# Shaping a minibinder against a DUF1573 protein

A cysteine, set in a loop between a threonine and a glycine, marks one edge of the site studied here. The target was a DUF1573 domain-containing protein from Sphingobacteriaceae, possibly a single domain of it, and the binder was a helical minibinder of 68 residues. All structures and outcomes were computed, with effects inferred by comparing predicted complexes, and none was measured.

Target sequence: MKNIILIITFFTILSQQFPTLEFDKKIYDFKKIKPNTTVTATFKLTNKSNKVPLIIYSVSTTCGCTTAKAPKIIKPSQSDFIIIKFDSRGYNGLINKDIVVITNTKNEYDKLTIKGNVSN

Starting binder: DQEEIELRSETFKKAEEVAQKLDAEGKLKEARFILYGTIREAKKQRGQEEIIRRLEELLKRIEEKLNQ

Co-folded model of the target and the binder:
């Protein structure tokens, strides 16, 4: 009886564990972006869990003007970076581009944003 | 490699699940956003034809709802 209770408790704890993801920021404002250039934003991600690895399933953008580079896994208590590049060719004026990050966290996804003003 | 294709397919299946939940919650623009990005990434990979088909069918249904 005592050993069965310990086994059941162990499975319950394992089945309910989610890592906690912390971003240094969720919005990056380039402010002024020169035409016909590529600008880079970096988002720092920290896995605040001391036990559960953070899995990044996908990082999605909606246009080819924005590309993302991300790690697949962030170990417990470690940090890593999502790197977003924006190509300003064909843009003039205000831009606001969202990036969606899908993870094994409890809320499953987070939204990042880059913004700026392509001028001159 | 067959193992790499299966791992990538599971990643796209997770994105499908998130989009389905957002659709059920009425968050149609968010679901569409995820599907656009996921389909784009899946098309870069070999062996993802079935998941692409499912994602595109879901996207079509969501876009029909947005046009109502």
């Amino acid at each position: 009886m005592k050993n069965i209770i310990l086994i059941i408790t162990f499975f319950t704890i394992l089945s309910q564990q989610f890592p906690t993801l912390e971003f240094d920021k969720k919005i990056y404002d380039f402010k002024k972006i020169k035409p016909n250039t590529t600008v880079t934003a970096t988002f720092k991600l920290t896995n605040k869990s001391n036990k559960v690895p953070l899995i990044i399933y996908s990082v999605s953008t909606t246009c080819g003007c924005t590309t993302a580079k991300a790690p697949k896994i962030i170990k417990p208590s470690q940090s890593d970076f999502i790197i977003i590049k924006f190509d300003s060719r064909g843009y003039n004026g205000l831009i606001n581009k969202d990036i969606v990050v899908i993870t094994n966290t409890k809320n499953e996804y987070d939204k990042l944003t880059i913004k700026g003003n392509v001028s001159n | 490699d067959q193992e790499e294709i299966e791992l990538r397919s599971e990643t796209f299946k997770k994105a499908e699940e998130v989009a389905q939940k957002l659709d059920a919650e009425g968050k149609l623009k968010e679901a569409r956003f995820i599907l656009y990005g996921t389909i784009r990434e899946a098309k870069k990979q070999r062996g993802q034809e079935e998941i692409i088909r499912r994602l595109e069918e879901l996207l079509k249904r969501i876009e029909e709802k947005l046009n109502q």

At the outset, the binder's first helix ran past target Y57, E108 and Y109, while its second laid F33 and I34 against the strand bearing target V100. Each step introduced a few replacements into the working design, the best one so far.

## The two helices and the central strands

After R8Y, K21W and T38R, the predicted affinity for the target was lower, and the variant could not be placed with confidence. Binder R8 had sat near the like charge of target K72, K21 had formed a salt bridge with target E108, and T38 had grazed target S60. Losing the bridge may have outweighed any relief from repulsion, but the effects could not be separated.

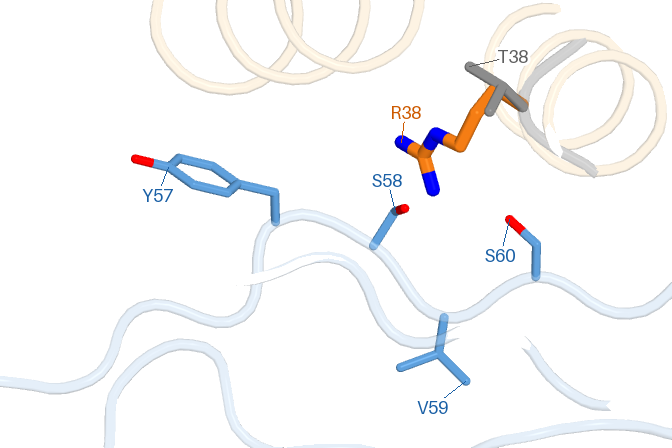
T38R near target Y57, S58, V59 and S60, with the variant laid onto the earlier pose; in close-ups the old side chain is gray, the new one orange and the target's residues blue. These views use one predicted model apiece and draw its polar contacts as dashes; some don't hold up in repeat predictions, and the text doesn't count them.

Swapping in K14V and F33N gave a weaker predicted binder, again with an uncertain pose. Binder K14 had rested on target Y57 and paired with E108, while F33 had covered target T62, D98, I99 and V100. Valine lacks lysine's reach and charge, and asparagine offers little nonpolar surface, so either could have contributed.

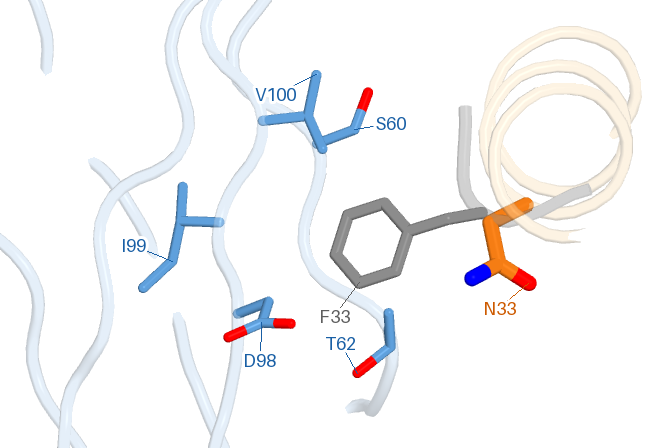
F33N beside target S60, T62, D98, I99 and V100.

In comparison to the working design, the binder carrying L7Y and T11G showed a gain in predicted affinity, and both replacements were kept. Binder L7 had made no lasting contact, whereas Y7 hydrogen-bonded to the backbone of target I56 and lay against K72. Binder T11 had pressed on target Y57, but G11 only brushed Y57 and S58, perhaps letting the helix settle closer. Binder E4 also gained a salt bridge with target K72, and V18 and I34 reached target Y109.

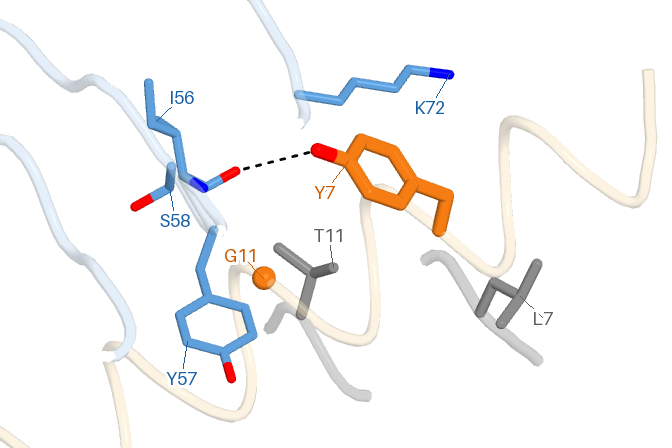
L7Y and T11G with target I56, Y57, S58 and K72.

Under A15F, L22V and R40V, predicted binding was much worse, and no reliable pose emerged. Binder A15 had skimmed target S58 and I102, where a phenyl ring might not fit, and L22 had leaned on target Y109. Binder R40 had lain along the target's cysteine loop, T62 to G64, hydrogen-bonding to the T62 backbone. A valine side chain can donate no such bond.

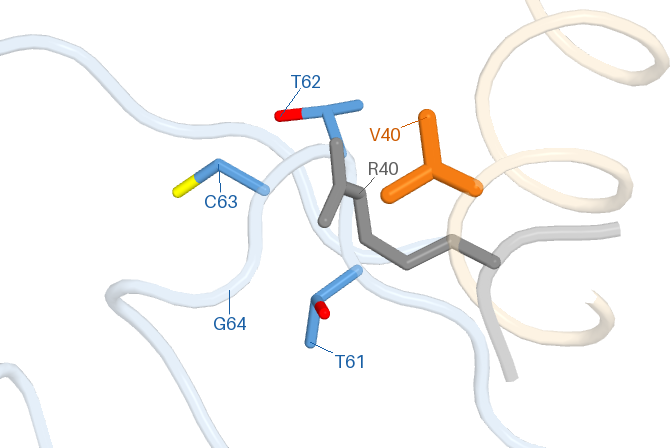
R40V beside target T61, T62, C63 and G64.

The binder bearing K14Y and K44E was predicted to underperform the working design by a wide margin, with its placement in doubt. Binder K14 had rested against target Y57, while K44 had only grazed target T66. Both replacements removed positive charge, and tyrosine may have been awkward where a flexible lysine had fitted.

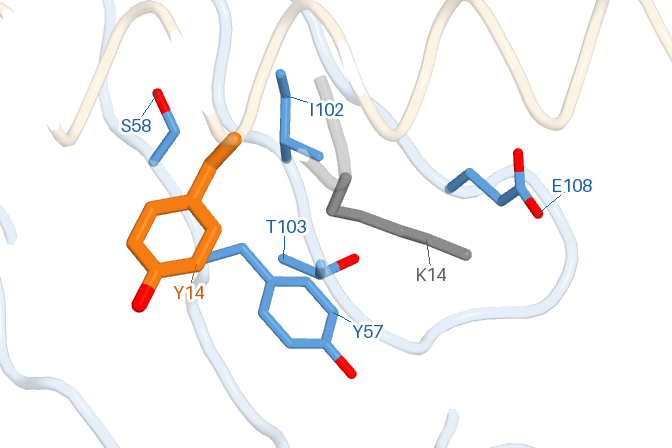
K14Y among target Y57, S58, I102, T103 and E108.

## The periphery and the contacts around target Y57 and T62

After E25K and Q45V, the predicted affinity was higher, and this variant became the working design. Neither binder position touched the target steadily before or after, and binder V18 lost its contact with target Y109. The contacts did not explain the gain.

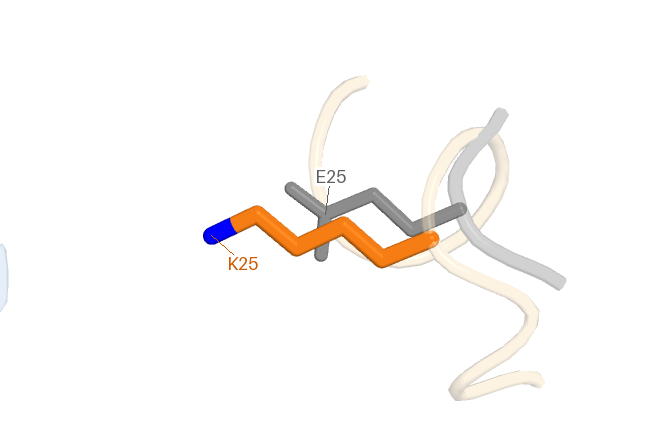
E25K, with no target residue close enough to be drawn.

Swapping in Y7F and K14P produced a far weaker predicted binder. Binder F7 lay against target I56, V59 and K72 but lacked the hydroxyl that had bonded to the I56 backbone. Binder P14 still touched target Y57 but lost the salt bridge to E108, and proline tends to disrupt a helix. The bridge to target K72 also passed from binder E4 to E10.

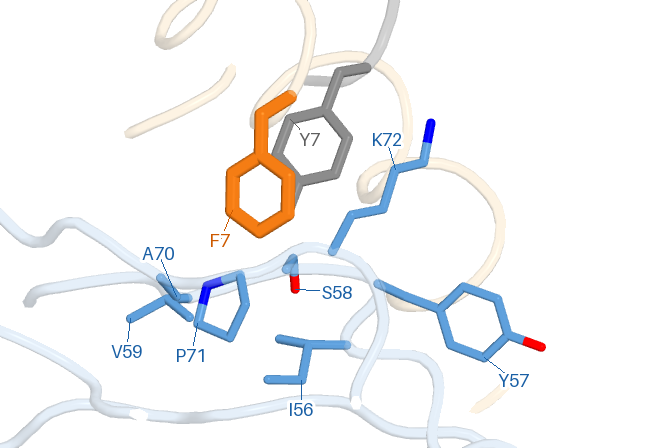
Y7F with target I56, Y57, S58, V59, A70, P71 and K72, the old binder laid onto the new pose.

In comparison to the working design, the binder carrying D1S, F33T and I62V gained predicted affinity, and all three were carried forward. Of these binder positions, only 33 met the target. Phenylalanine had covered target T62, D98 and V100, whereas threonine gave up D98 and added T61. Binder V18 reached target I102, while K21 stopped pressing against E108. An aromatic ring was thus dispensable at 33. Threonine's methyl group, which asparagine lacks, may have suited this partly polar surface, although neither replacement was tested alone.

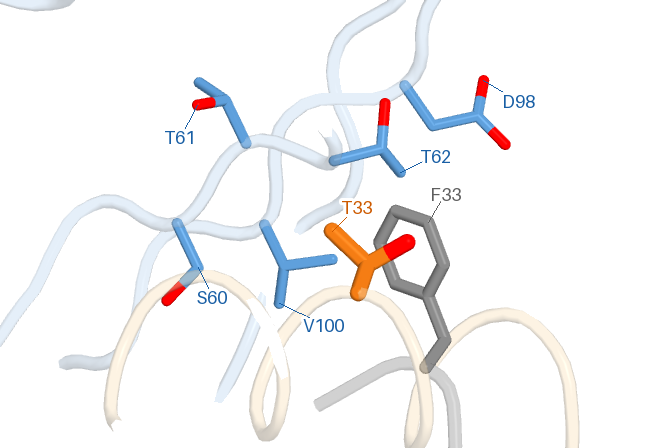
F33T beside target S60, T61, T62, D98 and V100.

Under R46P and I51L, predicted binding was better, and the pair was retained. Binder residue 46 lay in a loop and 51 in the third helix, both without steady target contact in either form. Proline can stiffen a loop and leucine favors helices, but the interface itself offered no explanation.

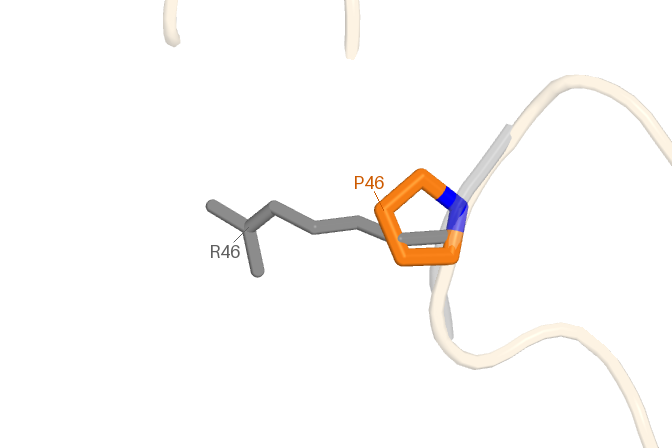
R46P, with no target residue near enough to be shown.

## The strand face from target V100 to K111

The binder bearing K21E and E30Q was predicted to underperform the working design badly, and its pose was unreliable. Binder K21 had formed a salt bridge with target E108, while E30 had lain against target Y109 and K111 and paired with the latter's charge. The replacements put an acid where it could repel E108 and neutralized the partner of K111.

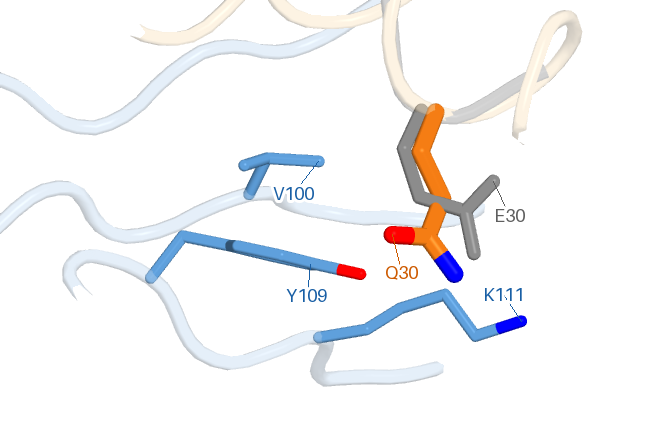
E30Q near target V100, Y109 and K111, with the variant laid onto the earlier pose.

After I34M and Y36Q, the predicted affinity was much lower. Binder M34 still touched target V100 and I102, as isoleucine had, but Q36 only brushed target T62, against which the tyrosine ring had rested. Binder T33 also lost contact with target S60 and T61, suggesting a looser fit along the second helix.

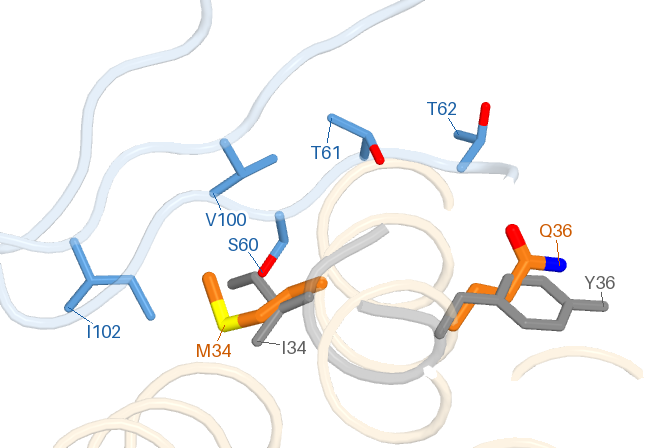
I34M and Y36Q with target S60, T61, T62, V100 and I102.

Swapping in E30W and I34M made a much weaker predicted binder. Binder W30 kept contact with target Y109 and K111 but could not form the salt bridge, and M34 held target I102 while losing V100. Binder T33 again left target S60 and T61. That recurrence cast suspicion on the shared methionine, whose unbranched chain may have fitted less well than isoleucine.

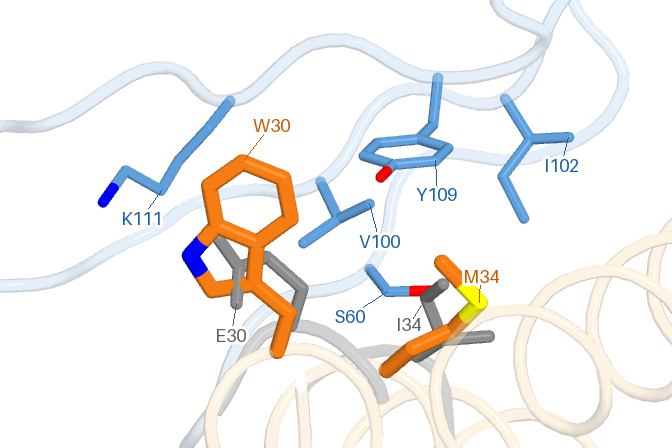
E30W and I34M with target S60, V100, I102, Y109 and K111.

## The outer first helix and the cysteine loop

In comparison to the working design, the binder carrying R8K and S9I showed higher predicted affinity and took its place. Neither of these first-helix positions made steady target contact, before or after replacement, so the contacts left the improvement unexplained.

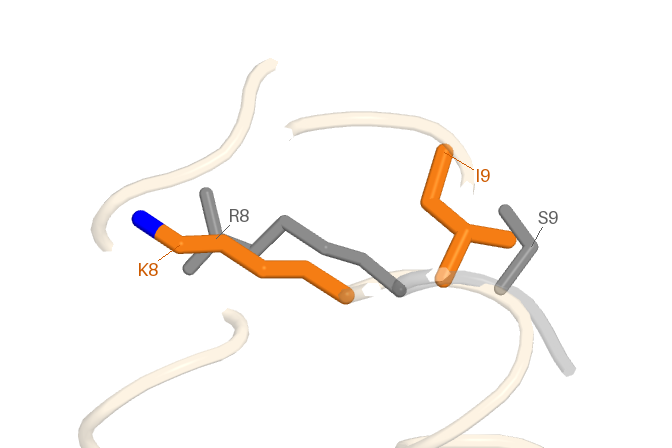
R8K and S9I, with no target residue within drawing distance.

Under E30F and R40P, predicted binding was worse. Binder E30 had by then touched only target Y109, and F30 added K111, while binder E10 reached target Y57. Binder R40, however, had hydrogen-bonded to the backbone of target T61, T62 and C63, made a further bond to T61, and lain against C63 and G64. P40 kept none of this, which seemed the likelier cause.

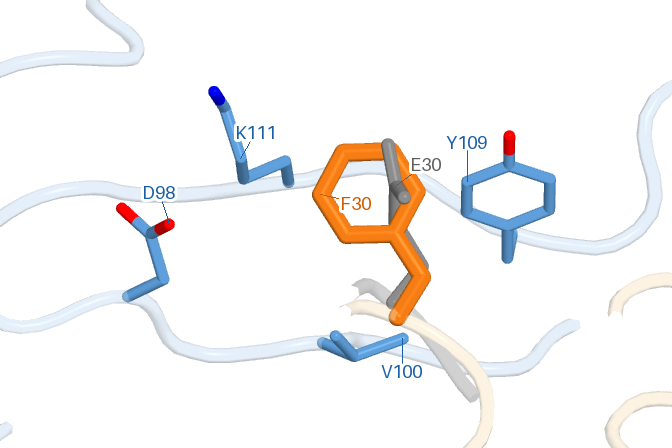
E30F beside target D98, V100, Y109 and K111.

The binder bearing L22N and R40A was predicted to underperform the working design. Binder N22 still touched target Y109, as leucine had, but A40 lost the cysteine loop altogether. New contacts from binder E10 to target Y57 and from V18 to Y109 did not compensate. Alanine suits a helix, so the result pointed to the missing arginine side chain, though the more polar N22 may have shared the cost.

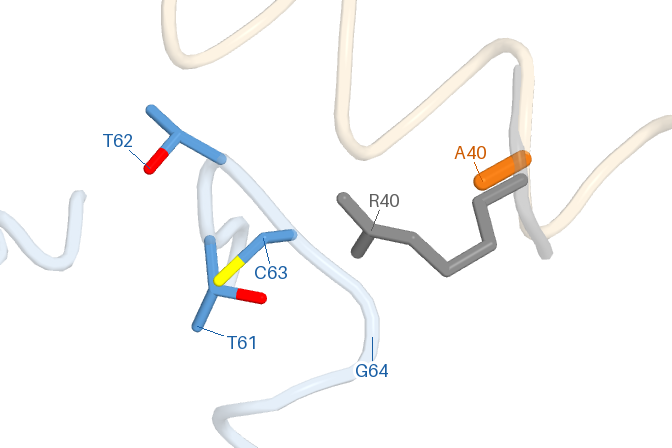
R40A beside target T61, T62, C63 and G64.

## The flanks at target Y109 and I56

After E30M and I34L, the predicted affinity was about the same, and the working design was left unchanged. Binder M30 extended the contact at that position from target Y109 to V100 and K111, while L34 preserved isoleucine's contacts with target V100 and I102. Binder V18 and K27 also settled against target Y109. Broader contact brought no clear benefit, but this pairing showed that glutamate at 30 was replaceable and a branched leucine at 34 tolerable.

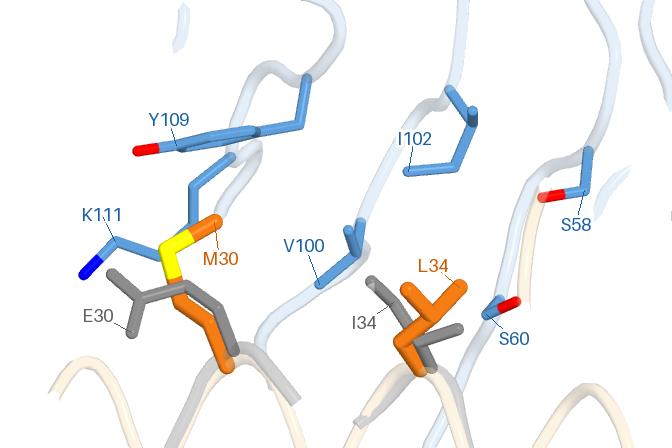
I34L and E30M with target S58, S60, V100, I102, Y109 and K111.

Swapping in Y7L, K21E and K27L left a weaker predicted binder. Binder L7 retained contact with target K72 but lost the hydrogen bond to I56, and E21 faced target E108 with a like charge where there had been a salt bridge. Binder residue 27 only skimmed target Y109 in either form, making the other two replacements the likelier causes.

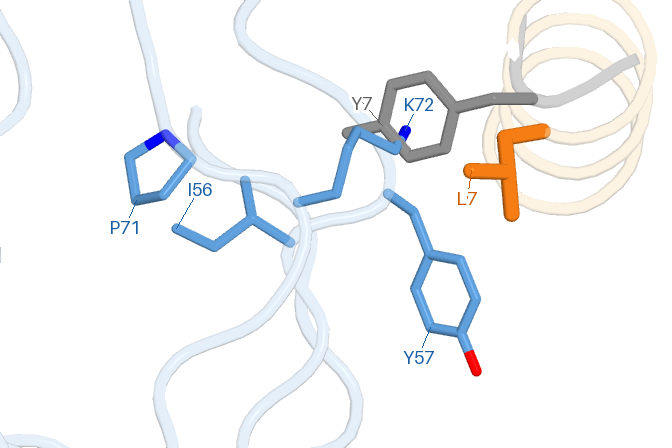
Y7L beside target I56, Y57, P71 and K72.

## What the target favors

The best design was the one completed by R8K and S9I, which also carried D1S, L7Y, T11G, E25K, F33T, Q45V, R46P, I51L and I62V. It was predicted to bind far better than the starting binder, with a confidently modelled interface.

Final binder: SQEEIEYKIEGFKKAEEVAQKLDAKGKLKEARTILYGTIREAKKVPGQEELIRRLEELLKRVEEKLNQ

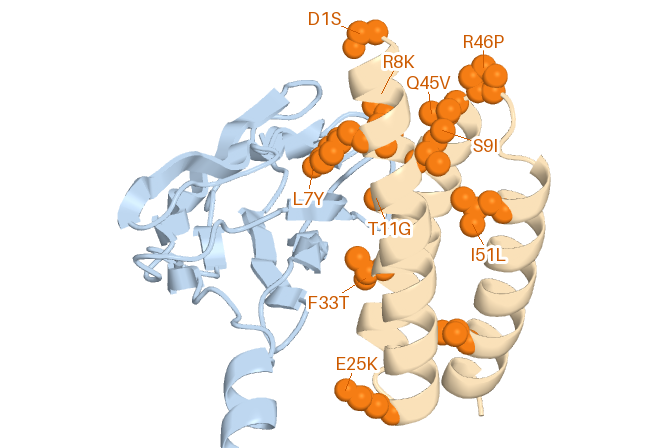
The whole final complex, with the target pale blue, the binder pale orange and side chains that differ from the start shown as orange spheres.

Because replacements came in groups, the preferences at single positions remained inferences. On the binder's first helix, the predictions favored tyrosine at 7, whose hydroxyl reached the backbone of target I56, together with glycine at 11. They favored lysines at 14 and 21 facing target E108, and the best design kept an acid at 4 opposite target K72. Nonpolar V18 and L22 covered target I102 and Y109.

On the second helix, the predictions favored arginine at 40 to hydrogen-bond with the target's cysteine loop. They also favored threonine at 33 against target S60, T61, T62 and V100, and a branched hydrophobic residue at 34 over target V100 and I102. Binder Y36 rested on target T62, G37 made a backbone hydrogen bond with target T61, and position 30 accepted glutamate or, alongside L34, methionine.

The predictions argued against an acid at binder position 21, methionine at 34, and giving up Y7, K14 or R40. Several gains came from positions away from the target, while added nonpolar contact did not reliably help, so they favored preserving these hydrogen bonds and charge pairs over simply enlarging the interface.